Engineer: The target is a hydrogenase maturation protease from Eubacteriales, possibly one domain of it, and the site is mostly loops. Its sequence is: MAVKCIGIGNRIMRDDGIGIRVIENLSPQLKHMGIEVILGETDTDYALSKIEDGDFLFIIDGTYFNVKPGTITLTPIDKSIEQHHQAYSQHQASLAYMIKTYGKTIEGFIIGIEVEEIDFSLELSNTLQRKLPHICEEVYQLIYKNIRGV

The starting minibinder, our first working design, is: MRRFRKLSEKQFEEIVEELRKSLPPEDFREAYRLFKRLYEAQKAGDDEGAEKAYRAIIKFLRKVPLRFR

Predicted structure:
């Protein structure tokens, strides 16, 4: 069993890149904990190729629930697959579907971060940029807690 | 959040460079063509042309994966 953290999102679509920005920020800390860091971005085939039976996963992605920007959610992956909610990113939906379709035996969570602005930019919205340190700390604590409480 | 801001020259260049690093050459050529259409339409004040280019880009991005190489 390996613990893997997968960053999903589109770097050129402003806040849709939030999962990538968070995992890049946390990468040294995650590696120190023995967690493999995978930058899947929008390449779901690549992300799937890095997943093995028995893995414990944290998938970091942006969400579109139309709630306060920066709101963090934690959802078991099997529940995420069952729900197929429009507020999940297309990247997360595609990866979850592929995990189920190819029969990967995994456990883990999706950590969602609510977006504010989506347009063509390599930069986060001002709101998410200001919240980024807090978002990263909260995501780190969620990961830390959930690999120890299993 | 639907209406996209005009791309500055700097933003256009930064996005193009990210696409070059994130796509195979053939896909990059198509992405460049589409983003250049958007940029030039916005500079010319061609709102209809900009909207068409935007929609083509979104369609392209849904089909073609991006990942830093």
């Amino acid at each position: 069993m390996a613990v893997k953290c997968i960053g999903i999102g589109n770097r050129i679509m402003r806040d849709d890149g939030i999962g990538i920005r968070v995992i890049e920020n946390l990468s040294p800390q995650l590696k120190h904990m023995g967690i493999e860091v995978i930058l899947g971005e929008t390449d779901t085939d690549y992300a799937l190729s890095k997943i093995e039976d028995g893995d414990f996963l944290f998938i970091i992605d942006g969400t579109y629930f139309n709630v306060k920007p920066g709101t963090i959610t934690l959802t078991p992956i099997d529940k995420s697959i069952e729900q197929h909610h429009q507020a999940y990113s297309q990247h997360q939906a595609s990866l979850a579907y592929m995990i189920k379709t190819y029969g990967k035996t995994i456990e883990g969570f999706i950590i969602g971060i609510e977006v504010e602005e989506i347009d063509f930019s390599l930069e986060l919205s001002n709101t998410l940029q200001r919240k980024l340190p807090h978002i990263c700390e909260e995501v780190y604590q969620l990961i830390y807690k959930n690999i120890r409480g299993v | 959040m639907r209406r996209f801001r005009k791309l500055s020259e700097k933003q256009f260049e930064e996005i193009v460079e990210e696409l070059r690093k994130s796509l195979p050459p053939e896909d990059f050529r198509e992405a460049y063509r589409l983003f250049k259409r958007l940029y030039e339409a916005q500079k010319a004040g061609d709102d209809e042309g900009a909207e068409k280019a935007y929609r083509a880009i979104i369609k392209f991005l849904r089909k073609v994966p991006l990942r830093f190489r």

Analyst: All structures and effects here come from computation, not experiment.

Engineer: Binder Leu61, in helix 3, packs against target Ile12. How does p.Leu61Thr change affinity?

Analyst: It probably lowers it. Threonine only grazes target Asn10 and Thr42, and seems too short and polar to cover Ile12.

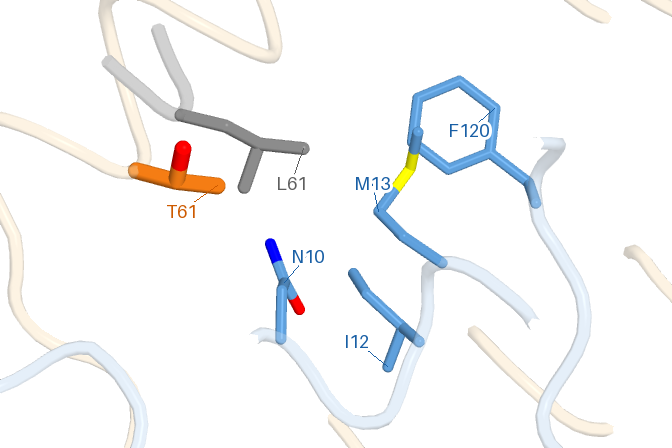
Binder p.Leu61Thr near target Asn10, Ile12, Met13 and Phe120, with the old side chain gray, the new orange and target residues blue. Here and below, any dashes link polar atoms that lie close in one sampled model; some don't hold up in repeat predictions, and the text doesn't count them.

Engineer: Binder Phe35 and Leu38, in helix 2, contact target Phe120, Phe35 also meets target Ile12, and tail residue Phe68 hydrogen-bonds to target Glu41. Is p.Phe35Tyr with p.Leu38Ile and p.Phe68Tyr stronger or weaker?

Analyst: Much weaker, by prediction. Phe120 stays covered, but Tyr35 misses Ile12 and Tyr68 loses the hydrogen bond. Either loss could matter.

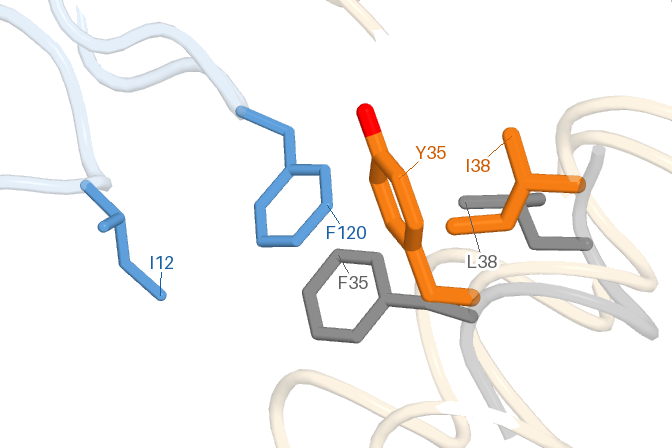
Binder p.Phe35Tyr and p.Leu38Ile beside target Ile12 and Phe120.

Engineer: Binder Leu7 brushes target Phe120, Ile15 in helix 1 packs against it, and tail residue Pro65 meets target Asp43. What should p.Leu7Val, p.Ile15Phe and p.Pro65Ser do?

Analyst: They are expected to diminish binding greatly, leaving no reliable placement. A ring at position 15 might crowd Phe120.

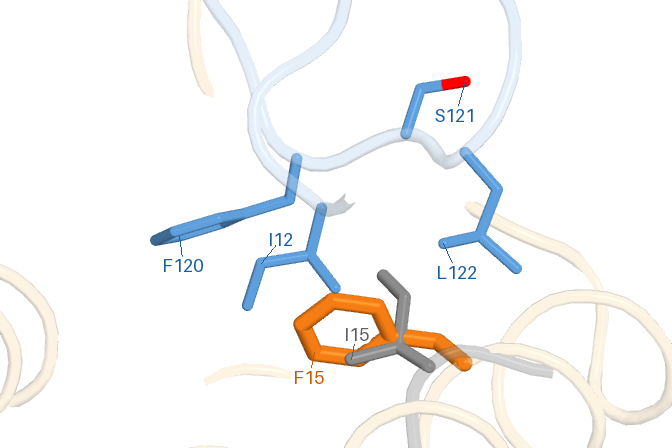
Binder p.Ile15Phe overlaid on the earlier pose, near target Ile12 and Phe120.

Engineer: Binder Arg67 salt-bridges target Asp43 and lies against target Tyr46. Your verdict on p.Arg67Lys, with p.Phe35Arg and p.Pro65Ile?

Analyst: Far looser in the model, with no convincing arrangement. Burying a charge at position 35 is one plausible cost.

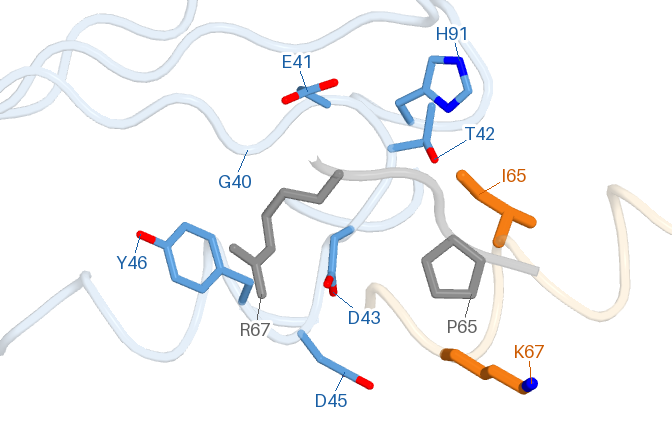
Binder p.Arg67Lys and p.Pro65Ile overlaid on the earlier pose, near target Asp43 and Tyr46.

Engineer: Binder Leu66 touches target Ile12 and makes backbone hydrogen bonds with target Thr42. How do p.Leu66His, p.Leu61Met and p.Pro65Lys affect affinity?

Analyst: They probably lower it sharply. The docking becomes uncertain, so contacts cannot identify the cause.

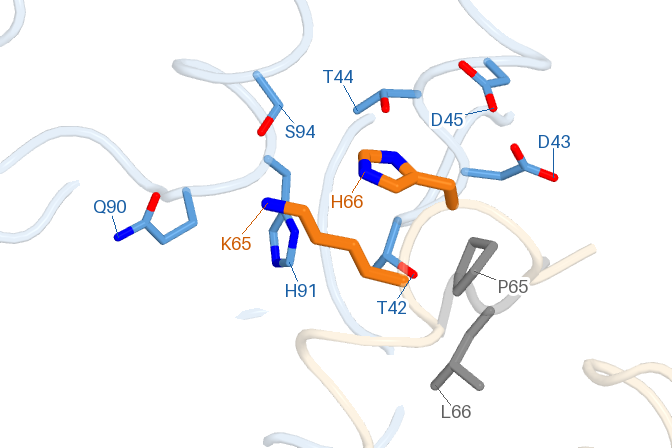
Binder p.Leu66His and p.Pro65Lys overlaid on the earlier pose, near target Thr42 and Asp43.

Engineer: In the binder's opening loop, Phe4 rests on target Asp119 and Phe120, and Arg5 salt-bridges target Glu117 and Asp119. Terminal Arg69 skims target Asp43. Stronger or weaker with p.Phe4Tyr, p.Arg5Met and p.Arg69Val?

Analyst: Predicted to be much weaker. Tyr4 and Val69 make no lasting contact, and neutral Met5 touches Asp119 without the salt bridges. These losses may add up.

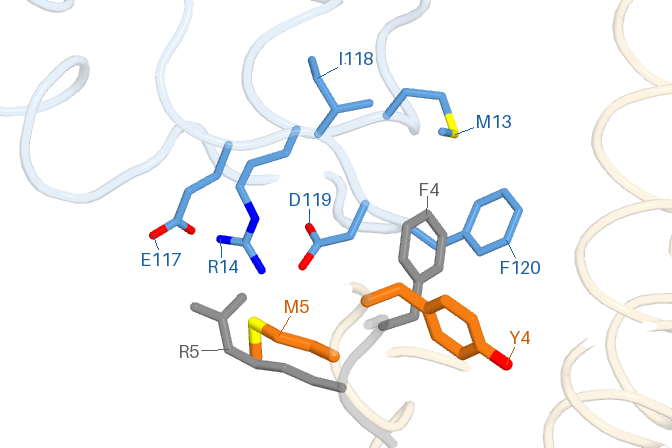
Binder p.Arg5Met and p.Phe4Tyr near target Glu117, Asp119 and Phe120.

Engineer: Binder Leu19, in helix 1, grazes target Ile12. What do you expect from p.Leu19Val, p.Phe35Tyr and p.Phe68Gln?

Analyst: Greatly diminished binding is expected, with no trustworthy pose. Tyr35 appears again, and its hydroxyl may suit this greasy patch poorly, but it is never tested alone.

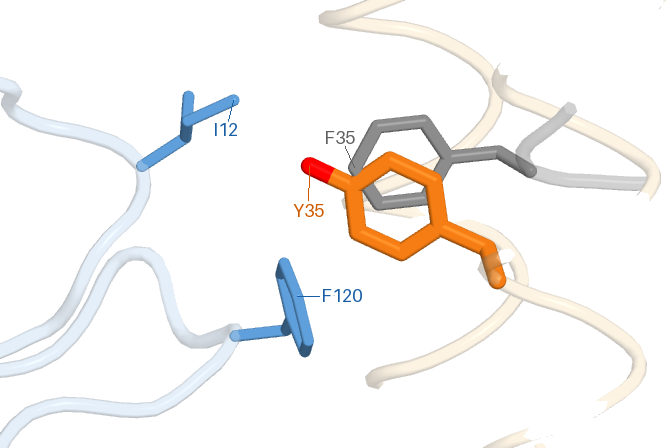
Binder p.Phe35Tyr beside target Ile12 and Phe120.

Engineer: And your verdict on p.Arg67Trp alone, replacing the partner of target Asp43 and Tyr46?

Analyst: Far looser, as modelled. Tryptophan finds no stable contact, suggesting that bulk cannot replace a flexible, positive side chain here.

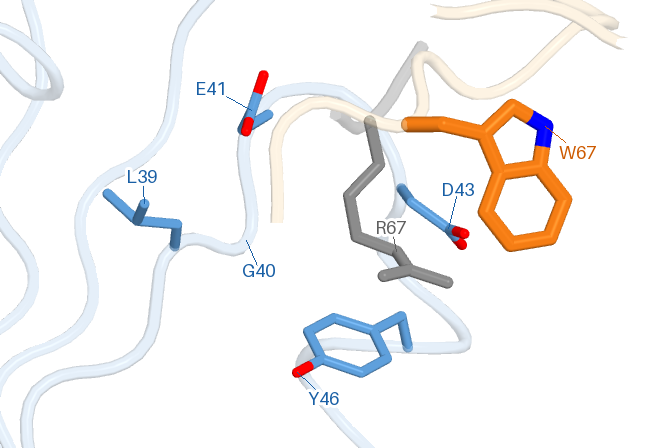
Binder p.Arg67Trp near target Glu41, Asp43 and Tyr46.

Engineer: How do p.Phe4Asn, p.Leu19Met and p.Pro65Val, at contacts with target Phe120, Ile12 and Asp43 respectively, change affinity?

Analyst: They probably lower it steeply. The binder docks differently: Asn4 disengages, Met19 meets target Ile12 and Phe120, and Val65 meets target Met13. Proline's rigidity may have helped position the tail.

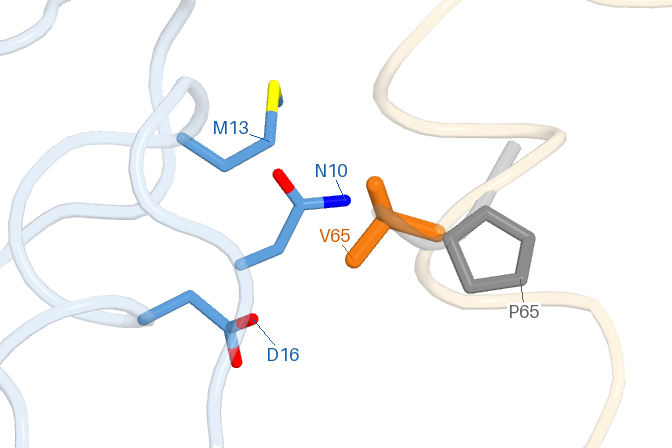
Binder p.Pro65Val near target Asn10, Met13 and Asp16, with the old binder overlaid on the new pose.

Engineer: Binder Glu18, in helix 1, salt-bridges target Arg11 and contacts target Ile12 and Leu122, near like-charged target Glu41. Is p.Glu18Leu with p.Phe4Arg and p.Phe35Trp stronger or weaker?

Analyst: Much weaker, by prediction. Trp35 keeps both hydrophobic partners, but Arg4 disengages and Leu18 hardly reaches the target. The binder's tail shifts too, with Phe68 replacing Leu66 against Ile12. Thinner packing may contribute.

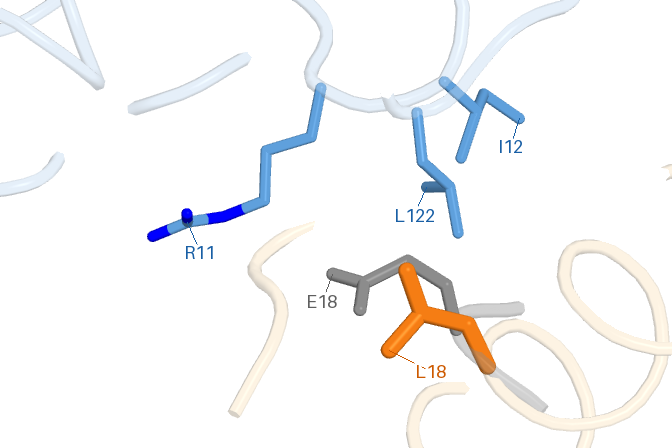
Binder p.Glu18Leu near target Arg11, Ile12 and Leu122.

Engineer: What should p.Glu18Asp, p.Leu19Ile and p.Pro65Asp do at those contacts with target Arg11, Ile12 and Asp43?

Analyst: They are expected to diminish binding greatly, and placement is unreliable. Binder Asp65 might repel target Asp43.

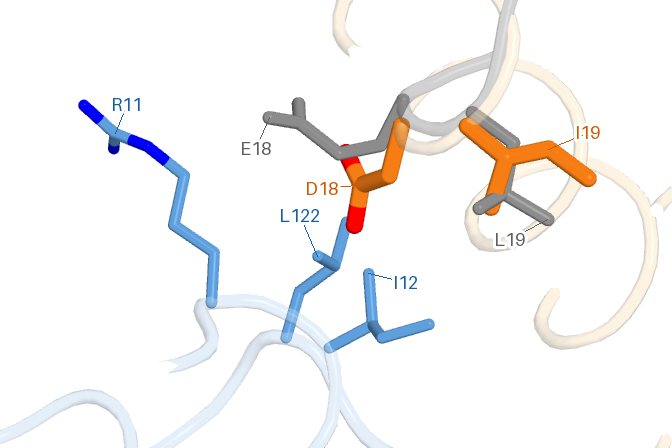
Binder p.Glu18Asp and p.Leu19Ile overlaid on the earlier pose, near target Arg11, Ile12 and Leu122.

Engineer: Your verdict on p.Glu18Arg, p.Leu19Ala and p.Leu38His, at residues facing target Arg11, Ile12 and Phe120?

Analyst: Far looser in the model, without a dependable pose. Removing two leucines could undermine the hydrophobic face.

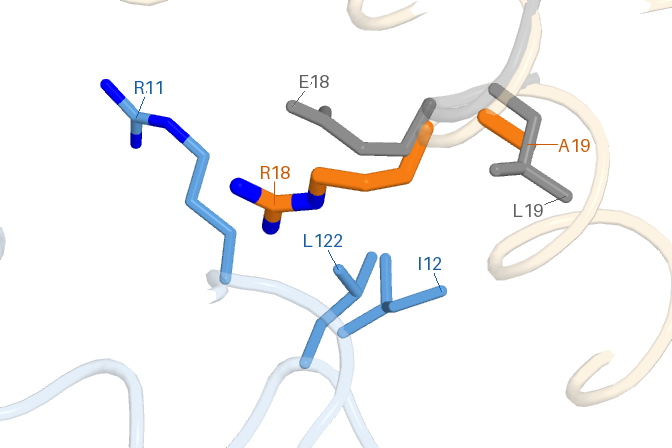
Binder p.Glu18Arg and p.Leu19Ala overlaid on the earlier pose, near target Arg11, Ile12 and Leu122.

Engineer: Binder Met1 has no steady partner, while Ile58 in helix 3 meets target Phe120. How do p.Met1Asn, p.Ile58Tyr and p.Leu61Ile change affinity?

Analyst: They probably lower it. Asn1 and Tyr58 make no sustained contact, and Ile61 trades target Ile12 for Met13. Like threonine, isoleucine branches near the backbone, which may fit poorly here.

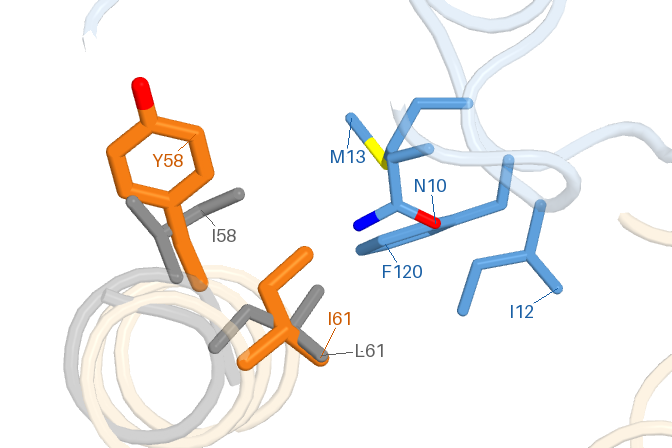
Binder p.Leu61Ile and p.Ile58Tyr near target Ile12, Met13 and Phe120.

Engineer: Binder Phe68 has that backbone hydrogen bond with target Glu41. Is p.Phe68Leu stronger or weaker?

Analyst: Predicted to be stronger, so it becomes the working design. Leucine keeps the same bond, and the contacts don't explain the gain.

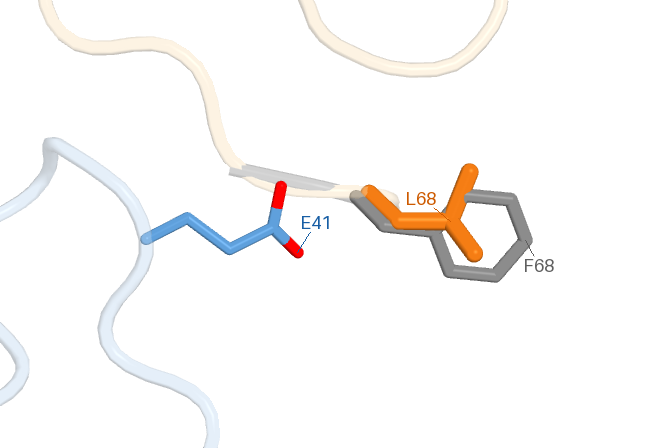
Binder p.Phe68Leu beside target Glu41.

Engineer: Binder Arg67 now lies against target Glu41, Asp43 and Tyr46. What is the expected effect of p.Arg67Glu?

Analyst: Greatly diminished binding is expected. Glutamate faces Asp43 with like charge, and binder Leu66 loses a backbone bond to target Thr42. As with tryptophan, losing the salt bridge probably unsettles the tail.

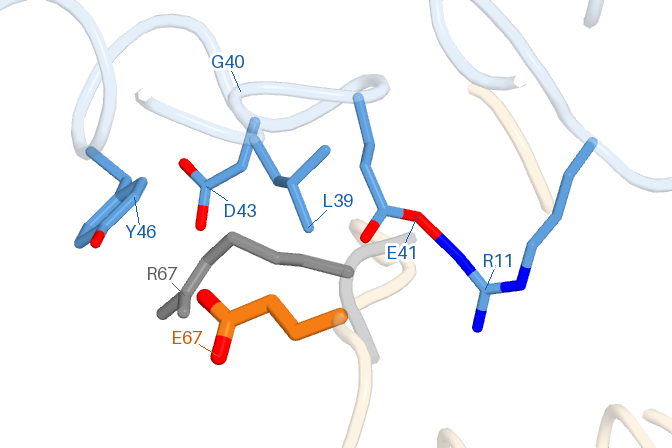
Binder p.Arg67Glu near target Glu41, Asp43 and Tyr46.

Engineer: Binder Arg3 is free, Phe4 now only skims target Asp119 and Phe120, and Arg5 keeps its salt bridges. Your verdict on p.Arg3Tyr, p.Phe4Asp and p.Arg5Asn?

Analyst: About the same, as modelled, so they are not kept. Asp4 disengages, but Tyr3 packs against both residues and hydrogen-bonds to Phe120's backbone. Asn5 hydrogen-bonds to Asp119, and binder Arg69 salt-bridges target Asp43. These gains may offset the losses.

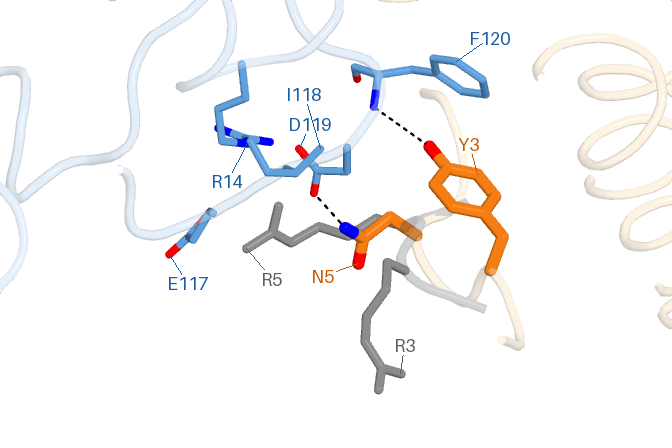
Binder p.Arg5Asn and p.Arg3Tyr near target Glu117, Asp119 and Phe120.

Engineer: Binder Gln11, in helix 1, has no steady partner, and Glu18 still pairs with target Arg11. How do p.Phe4Met, p.Gln11Thr and p.Glu18Arg change affinity?

Analyst: They probably raise it, and all enter the working design. Met4 packs against target Asp119 and Phe120, and Thr11 brushes target Phe120 and Ser121. Arg18 keeps target Leu122 but faces Arg11 with like charge. Binder Ile58 gains target Met13, and Leu68 gains target Arg11 and Ile12 as Leu66 leaves Ile12. Broader packing may outweigh the lost salt bridge, though no substitution earns individual credit.

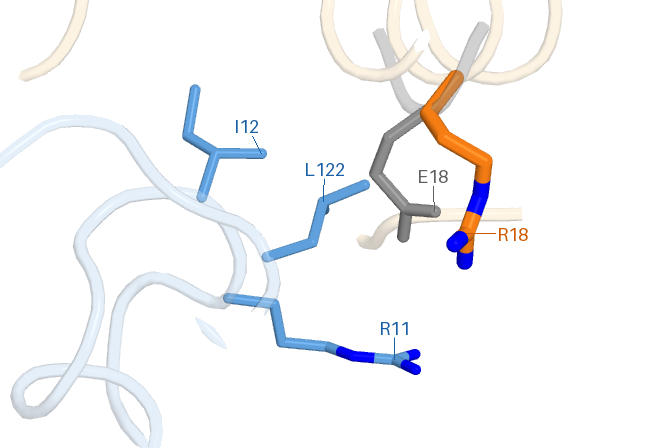
Binder p.Glu18Arg near target Arg11, Ile12 and Leu122.

Engineer: Binder Glu17 is free, while Tyr54 and Ile58 contact target Phe120, Ile58 also touching Met13. Stronger or weaker with p.Glu17Asp, p.Tyr54Arg and p.Ile58Leu?

Analyst: Neither; predicted binding is about equivalent, so they are not kept. Asp17 stays free, and Arg54 and Leu58 preserve the packing, arginine presumably through its long stem.

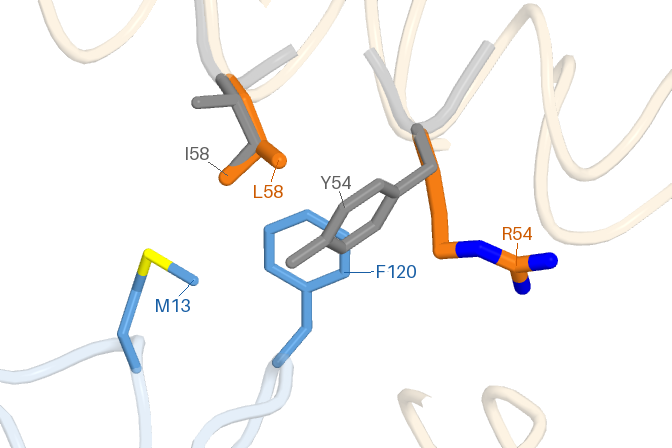
Binder p.Ile58Leu and p.Tyr54Arg beside target Met13 and Phe120.

Engineer: Which design is best overall?

Analyst: The one carrying p.Phe4Met, p.Gln11Thr, p.Glu18Arg and p.Phe68Leu, with a confidently modelled interface and far better predicted binding than the start: MRRMRKLSEKTFEEIVERLRKSLPPEDFREAYRLFKRLYEAQKAGDDEGAEKAYRAIIKFLRKVPLRLR

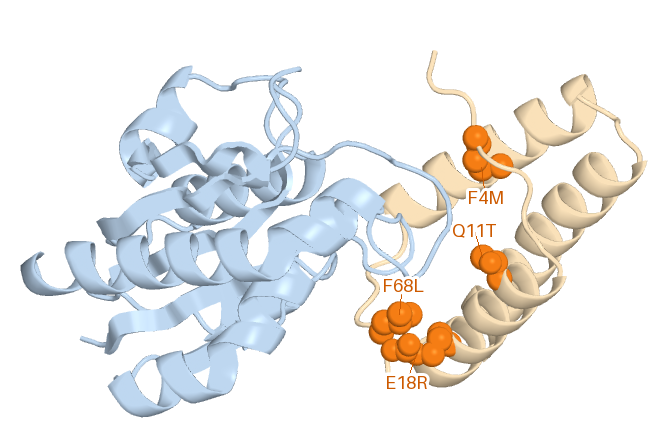
The final complex, with the target pale blue, the binder pale orange and side chains that differ from the start as orange spheres.

Engineer: What does this target want from a binder?

Analyst: The predictions favor a hydrophobic cradle for target Phe120 and Ile12, built from binder Ile15, Leu19, Phe35, Leu38, Ile57, Ile58 and Leu61, with Met4 and Tyr54 contributing. They also favor a tail with Pro65 against target Asp43, Leu66 backbone-bonded to target Thr42, Arg67 salt-bridging Asp43, and Leu68 bonded to target Glu41.

Binder positions 3 to 5, 18, 54 and 58 accept some combinations of changes, and the salt bridge to target Arg11 appears dispensable. The predictions argue against aromatic or acidic residues at binder position 67 and short polar ones at 61. Replacing binder Phe35 or Pro65 also looks risky, though that evidence comes only from combined substitutions.